Target, quinol monooxygenase YgiN from Pseudonocardia: MTTTQTPTTELIVFLPVKPEAREEFRAKLAAIAGHIVQEPAFVSASVHEDLHDPDTLVLREAWACSGADLLDQLARPYRAEYEATLSSMLKADRRIVFLTPPLATYEASGSAPQE

Starting design, a 94-residue minibinder: SNNPNEVTKEELKRVFLEALEFGKEVREVAKREKEERDKDPELGKKLLAQFKSMKSQMSARISIIKQFASPAGDEESEEYKKILDEEDKINKAL

This is the structural model for those sequences.
Amino acid sequence: MTTTQTPTTELIVFLPVKPEAREEFRAKLAAIAGHIVQEPAFVSASVHEDLHDPDTLVLREAWACSGADLLDQLARPYRAEYEATLSSMLKADRRIVFLTPPLATYEASGSAPQE
Amino acid sequence: SNNPNEVTKEELKRVFLEALEFGKEVREVAKREKEERDKDPELGKKLLAQFKSMKSQMSARISIIKQFASPAGDEESEEYKKILDEEDKINKAL
């Protein structure tokens, strides 16, 4: 991370995987995840299924860089094969949703917030 | 200020220019694939895979740019319109 004080950028990614590509896609995603976790700006990610459409994967990601700087991550050479095969494995284009910083955060009432 | 993490005008301009240059590269790969596919099929296959990879990256760049341009009020800018034009050209390059 070369820029200090850069805010955390959060995003959600929807990946509507074709049923016949389910296993191949998950393997390719895991392969690039092995590289992604080493990126200086990477904070966290989790992979979920949509309960009502289990072939749709939903990623929750957090990065310690600006949204504009995240575009550099798309250009990483280790993504090239994954990107080349996305159109054959997905039913529709992936949807990438960038989130603002939280407008509000609520914690369970059992937490003891500091005044 | 309510959005301290907003993409700045300078960052947005950089992102637009980088996407435009990348889009030109995508179209050049498509052009080269057409020139090579019949006379060097193995190179043609590599260029097709490269094109698919770059097109997928460009689609993600455009999706992200649309989200950044709306809050910044830049959806009517000439740079934004050029990026949409590049998307159309790339889709027709197949």

The site combined a helical stretch of the target, from Gly67 to Leu86, with a strand running from Ile96 to Phe98 and nearby loops. It offered nonpolar side chains such as Leu71, Leu74 and Phe98 alongside the acidic Asp69, Asp72 and Glu83. The binder met it mainly through helices 1 and 2. Every structure and outcome here was computed, and none came from an assay. Each trial changed the running best, initially the starting design, and was compared with it.

## Trial 1: positions 56 and 60

The substitutions p.Ser56Asp/p.Ala60Leu both fell in binder helix 2. Ser56 had hydrogen-bonded to the target's Glu83 and Arg94, while Ala60 rested against its Leu74. With this pair, the complex was predicted to form far less readily, and the variant could not be placed reliably. An acid beside the target's Glu83 may have been repelled, or leucine may have been too large, but the effects could not be separated.

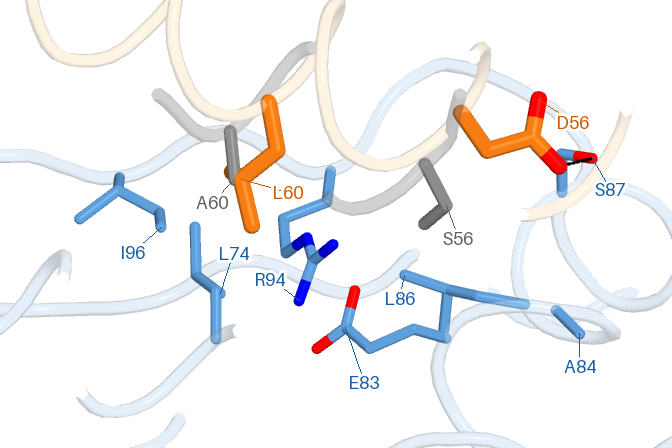
Close-up of p.Ser56Asp/p.Ala60Leu near target Leu74, Glu83 and Arg94, with old side chains gray, new ones orange and target residues blue. Each close-up shows one of several predicted models, with close polar atoms joined by dashes; the text follows the consensus of the predictions, so the two can differ.

## Trial 2: positions 14 and 68

In p.Arg14Phe/p.Phe68Leu, the binder exchanged a helix 1 arginine that formed a salt bridge with target Asp69 and a helix 2 ring that lay against target Gly67 and Phe98. The variant was predicted to associate less readily than the running best. Phe14 found no lasting partner, Leu68 touched target Gly67 and Ala68 but not Phe98, and binder Val15 lost target Ala68. Losing either the salt bridge or the aromatic contact could have been responsible.

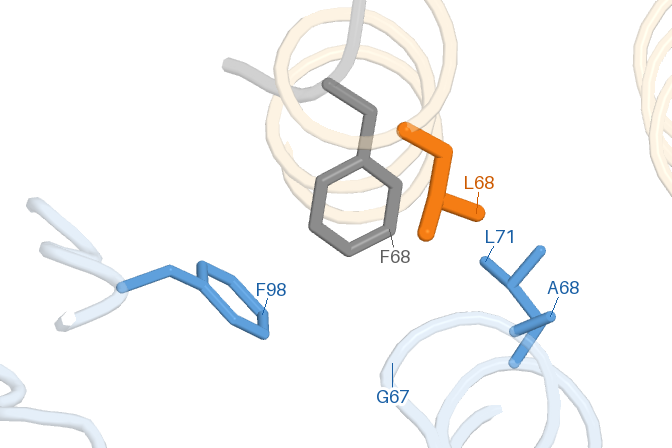
Close-up of p.Phe68Leu with target Gly67, Ala68, Leu71 and Phe98.

## Trial 3: positions 56 and 61

The pair p.Ser56Glu/p.Arg61Val replaced the serine bonded to target Glu83 and Arg94 and a helix 2 arginine that leaned on target Leu71. The binder's predicted hold loosened greatly, and no dependable binding arrangement emerged. Charge repulsion from target Glu83 was again plausible, although the short, branched valine, which suits helices poorly, may also have contributed.

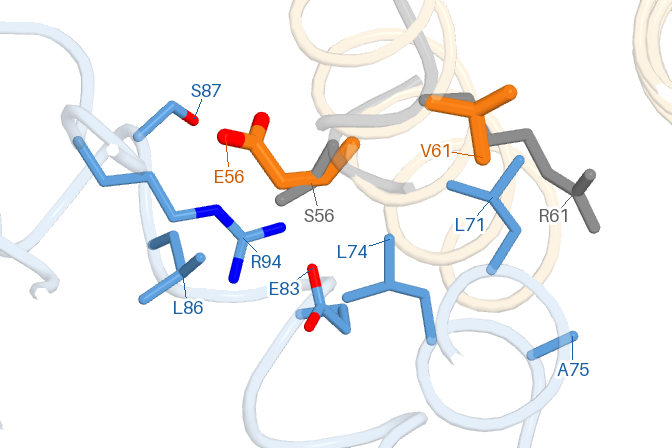
Close-up of p.Ser56Glu/p.Arg61Val with target Leu71, Glu83 and Arg94.

## Trial 4: positions 53 and 60

Next came p.Ser53Leu/p.Ala60Ser. Binder Ser53, in helix 2, had hydrogen-bonded to the backbone of target Ala80 and nestled against Ala80, Glu83 and Ala84, while binder Ala60 met target Leu74. Put simply, the pair made the binder stick far less tightly in the model, which left its position uncertain. Leucine could not supply the serine's hydrogen bond, and the new hydroxyl at 60 may have suited its nonpolar neighbour poorly.

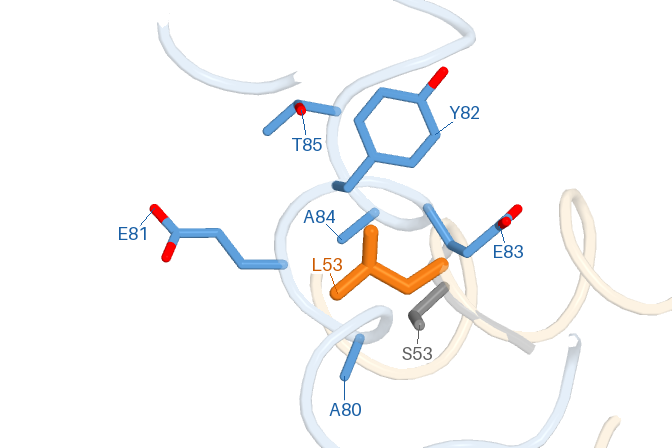
Close-up of p.Ser53Leu near target Ala80, Glu83 and Ala84, with the variant laid onto the earlier design's pose.

## Trial 5: positions 53 and 61

The substitutions p.Ser53Asn/p.Arg61Asp changed the binder's contacts with the target's Ala80 backbone and Leu71, respectively. The complex was expected to form much less readily, and no trustworthy structure of it was obtained. Asparagine may have been too large for the serine's place, while aspartate brought negative charge toward an already acidic surface. Neither could be blamed alone.

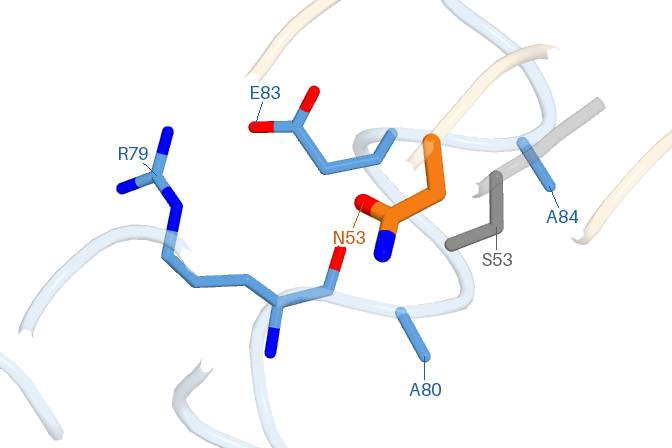
Close-up of p.Ser53Asn near target Ala80, Glu83 and Ala84, with the variant laid onto the earlier design's pose.

## Trial 6: positions 14 and 52

With p.Arg14Glu/p.Lys52Asp, two basic binder residues became acidic. Arg14 had paired with target Asp69, and Lys52, in helix 2, had touched target Ala84. This variant was predicted to associate far less readily than the running best. Asp52 still reached target Ala84, but Glu14 made no stable contact, and binder Gln57 traded target Ala75 for Glu83. The lost salt bridge and the added negative charge probably both counted against it.

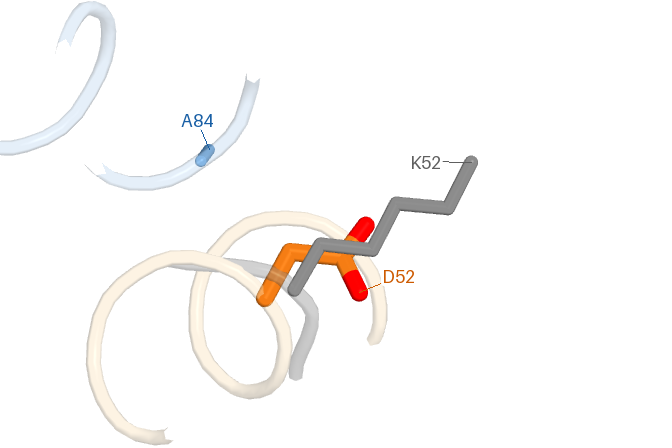
Close-up of p.Lys52Asp with target Ala84.

## Trial 7: position 11

The single substitution p.Glu11Trp replaced a helix 1 residue that hydrogen-bonded to target Ser66, touched Ala68 and sat near the like-charged Asp69. The modelled hold on the target loosened sharply. Trp11 kept target Ala68 but not the hydrogen bond. Elsewhere, binder Arg14 lost its salt bridge, and binder Val15 and Gln57 lost target Ala68 and Ala75, respectively. These wider losses suggested that the bulky ring had displaced its neighbours.

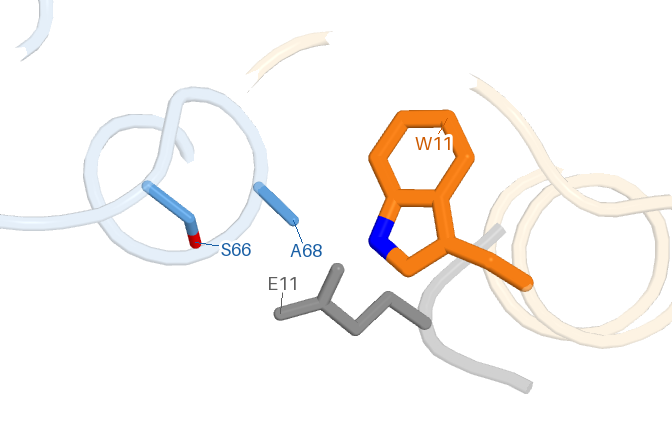
Close-up of p.Glu11Trp with target Ser66 and Ala68.

## Trial 8: position 7

In the binder's N-terminal loop, p.Val7Ala shortened a side chain that only grazed target Ala68. In short, the binder was predicted to stick less tightly. Ala7 no longer stayed in touch with the target, while binder Gln67 gained a contact with target Val97. Valine may have provided useful nonpolar cover, though so faint a contact explained little.

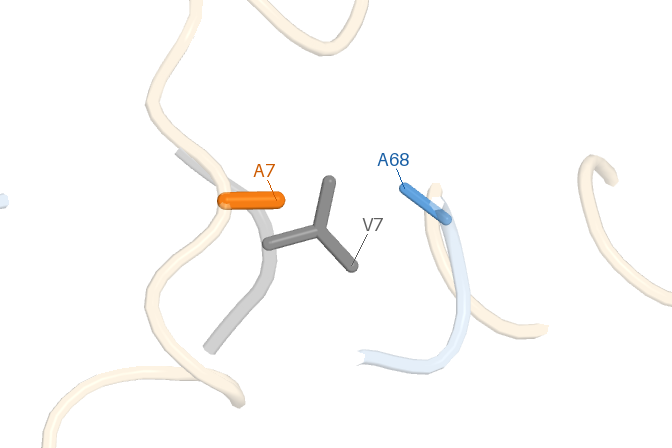
Close-up of p.Val7Ala with target Ala68.

## Trial 9: position 49

The substitution p.Ala49Phe enlarged a helix 2 residue that had just brushed target Ala84. With it, the complex was predicted to form more readily. Phe49 lay against target Glu81 and Ala84, probably covering surface that alanine could not reach, including the nonpolar part of the glutamate. This variant became the running best.

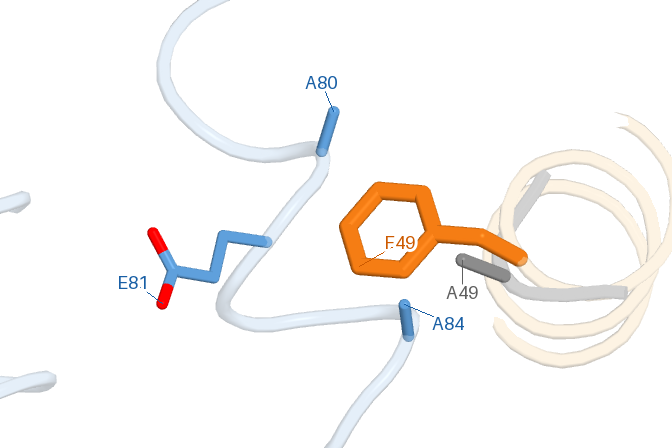
Close-up of p.Ala49Phe with target Ala80, Glu81 and Ala84.

## Trial 10: position 67

In binder helix 2, p.Gln67Ile replaced an amide that hydrogen-bonded to the backbone of target Ile96 and Phe98. The variant was expected to associate less readily than the running best, which stayed in place. Ile67 rested on target Phe98 but could form no side-chain hydrogen bonds. Nonpolar contact apparently did not compensate for leaving the strand's backbone without its partner.

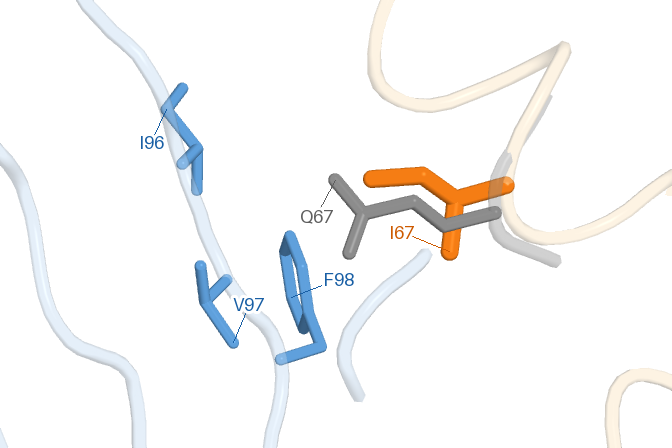
Close-up of p.Gln67Ile with target Ile96, Val97 and Phe98.

## Trial 11: positions 71 and 91

The pair p.Pro71Arg/p.Asn91Leu altered binder helices 2 and 3 at residues with no persistent target contact. The predicted hold tightened, and both substitutions were carried forward. Arg71 lightly touched target Thr100, Leu91 remained out of contact, and binder Pro4 now met target Pro7. Removing a proline may have steadied helix 2, and leucine favors helices more than asparagine does, but neither change was tested alone.

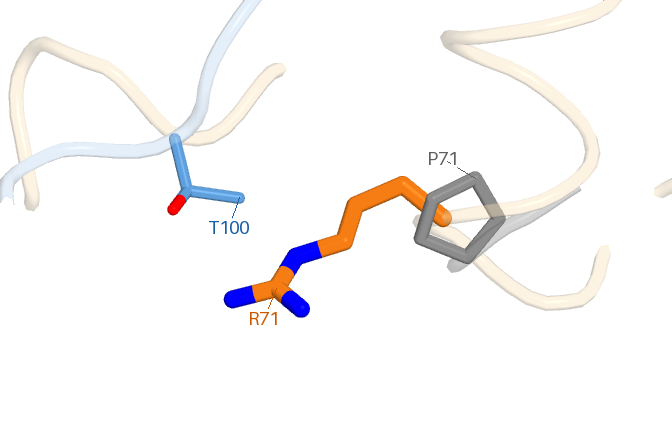
Close-up of p.Pro71Arg with target Thr100.

## Trial 12: position 60

This time p.Ala60Ser was made on its own, at the binder residue facing target Leu74. Put simply, it made the binder stick less tightly in the prediction. Ser60 kept that contact and even added a hydrogen bond to target Arg94. The cost of burying a hydroxyl, or serine's weaker helix preference, may have outweighed the new bond.

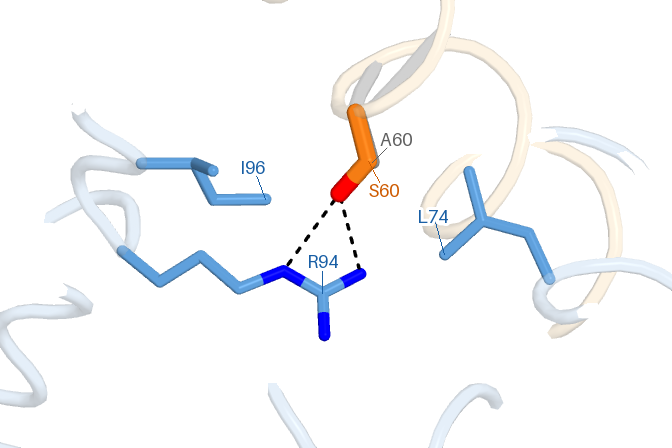
Close-up of p.Ala60Ser with target Leu74, Arg94 and Ile96.

## Trial 13: position 32

The substitution p.Arg32Lys changed a helix 1 residue that did not regularly touch the target. The complex was predicted to form about as readily as before, and the running best was retained. Lys32 also stayed clear of the target, and binder Pro4 lost target Pro7. A similar outcome was reasonable for a swap that preserved charge outside the interface.

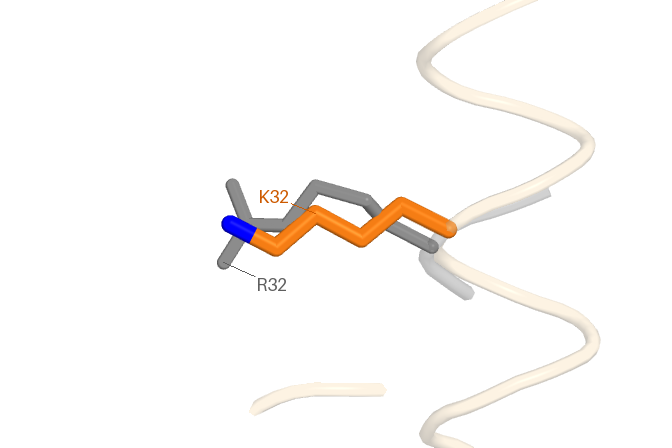
Close-up of p.Arg32Lys, with no target residue near enough to be drawn.

## Trial 14: positions 4 and 53

In p.Pro4Ile/p.Ser53Met, the binder exchanged a loop proline that touched target Pro7 and the serine bonded to the backbone of target Ala80. The variant was predicted to associate less readily than the running best. Ile4 made no lasting contact, while Met53 fitted against target Ala80, Glu83 and Ala84 without the hydrogen bond. A longer side chain could therefore be accommodated at 53, and the missing bond was a plausible cost, though the loop change may have mattered too.

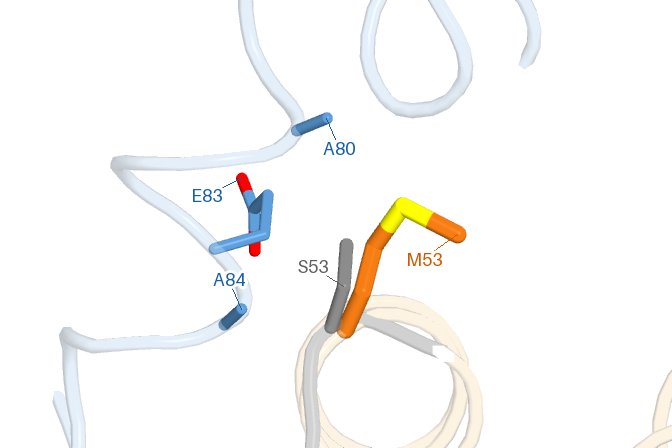
Close-up of p.Ser53Met with target Ala80, Glu83 and Ala84.

## Trial 15: positions 64 and 67

The pair p.Ile64Leu/p.Gln67Glu made two modest chemical changes in helix 2. Ile64 had sat against target Leu71, Ile96 and Phe98, and Gln67 had bonded to the target strand's backbone. The computed hold loosened greatly. Leu64 lost target Ile96, and Glu67 merely skimmed Phe98, without the hydrogen bonds. Binder Phe68 also lost target Phe98, although binder Arg61 regained target Leu71. Glutamate cannot donate a hydrogen bond as glutamine's amide does, which likely hurt, but leucine's different shape may have shared the blame.

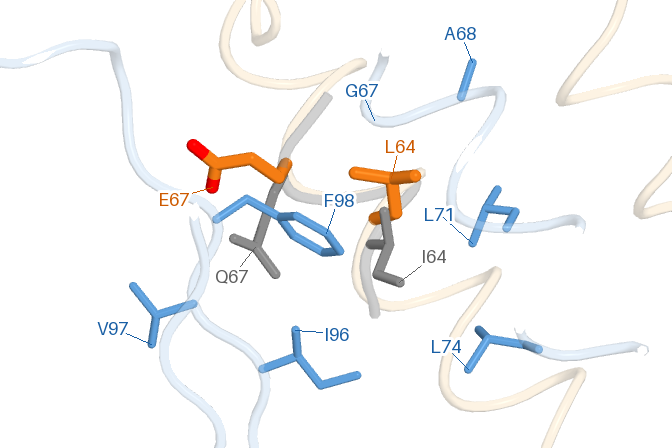
Close-up of p.Ile64Leu/p.Gln67Glu with target Leu71, Ile96 and Phe98.

## Trial 16: position 90

In binder helix 3, p.Ile90Lys replaced a nonpolar residue that had no regular target partner. In short, the binder was predicted to stick more tightly, and this variant became the running best. Lys90 found no partner either, and binder Pro4 lost target Pro7, so the contacts did not explain the gain. An effect on the binder's own fold or overall charge was possible.

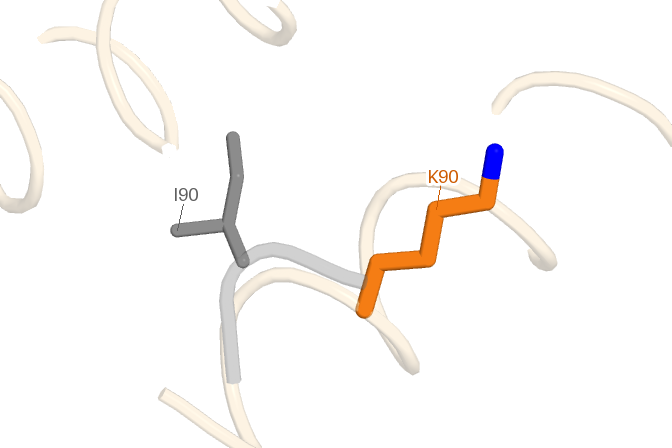
Close-up of p.Ile90Lys, with the unsubstituted binder laid onto the variant's pose and no target residue near enough to be drawn.

## Trial 17: position 11

The substitution p.Glu11Ser shortened the binder residue that bonded to target Ser66 and lay near Ala68 and Asp69. The complex was expected to form about as readily, so the running best was kept. Ser11 only brushed target Ala68, while binder Pro4 regained target Pro7 and binder Asn5 lost target Pro101. Relief from the like charge of target Asp69 may have offset the lost hydrogen bond. This supported the inference that tryptophan had suffered mainly from its bulk.

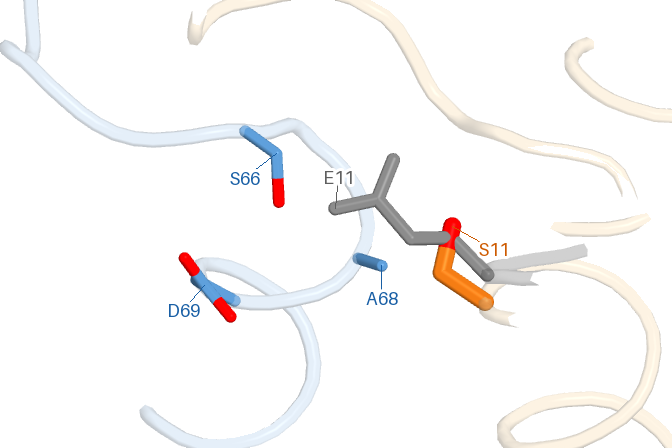
Close-up of p.Glu11Ser with target Ser66, Ala68 and Asp69.

## The final design

The overall best came from trial 16 and carried p.Ala49Phe/p.Pro71Arg/p.Ile90Lys/p.Asn91Leu. It was predicted to bind far better than the starting design, and its interface was modelled with confidence. Phe49 lay against target Ala80, Glu81 and Ala84, and Arg71 against target Thr100.

Final sequence: SNNPNEVTKEELKRVFLEALEFGKEVREVAKREKEERDKDPELGKKLLFQFKSMKSQMSARISIIKQFASRAGDEESEEYKKILDEEDKKLKAL

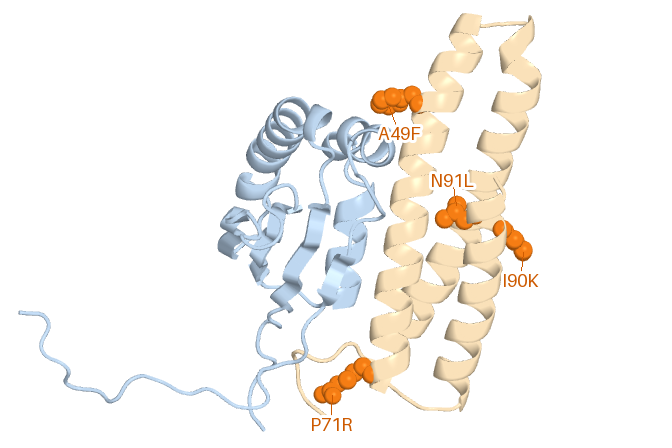
The whole final complex, with the target pale blue, the binder pale orange and side chains that differ from the start shown as orange spheres.

## What the target wanted

Binder helix 2 carried most of the interface. The predictions favored a large aromatic side chain at 49 over the target's Ala80 to Ala84 surface, alanine at 60 against target Leu74, and glutamine at 67 to hydrogen-bond with the target strand. They also favored keeping valine at 7 in the N-terminal loop. Position 11 in helix 1 accepted glutamate or serine.

Other preferences rested on paired substitutions and were less certain. These were serines at binder positions 53 and 56 for hydrogen bonds to target Ala80, Glu83 and Arg94, isoleucine at 64 and phenylalanine at 68 for the nonpolar patch around target Leu71 and Phe98, and arginine at 14 opposite target Asp69. Arg71 and Leu91 were favored together, and Lys90 was favored despite lying outside the interface.

The predictions disfavored tryptophan at binder position 11, serine at 60, and trading the hydrogen bonds at 67 for nonpolar contact. Every variant that added an acid facing this already acidic site was predicted to bind far worse, although each also carried another change.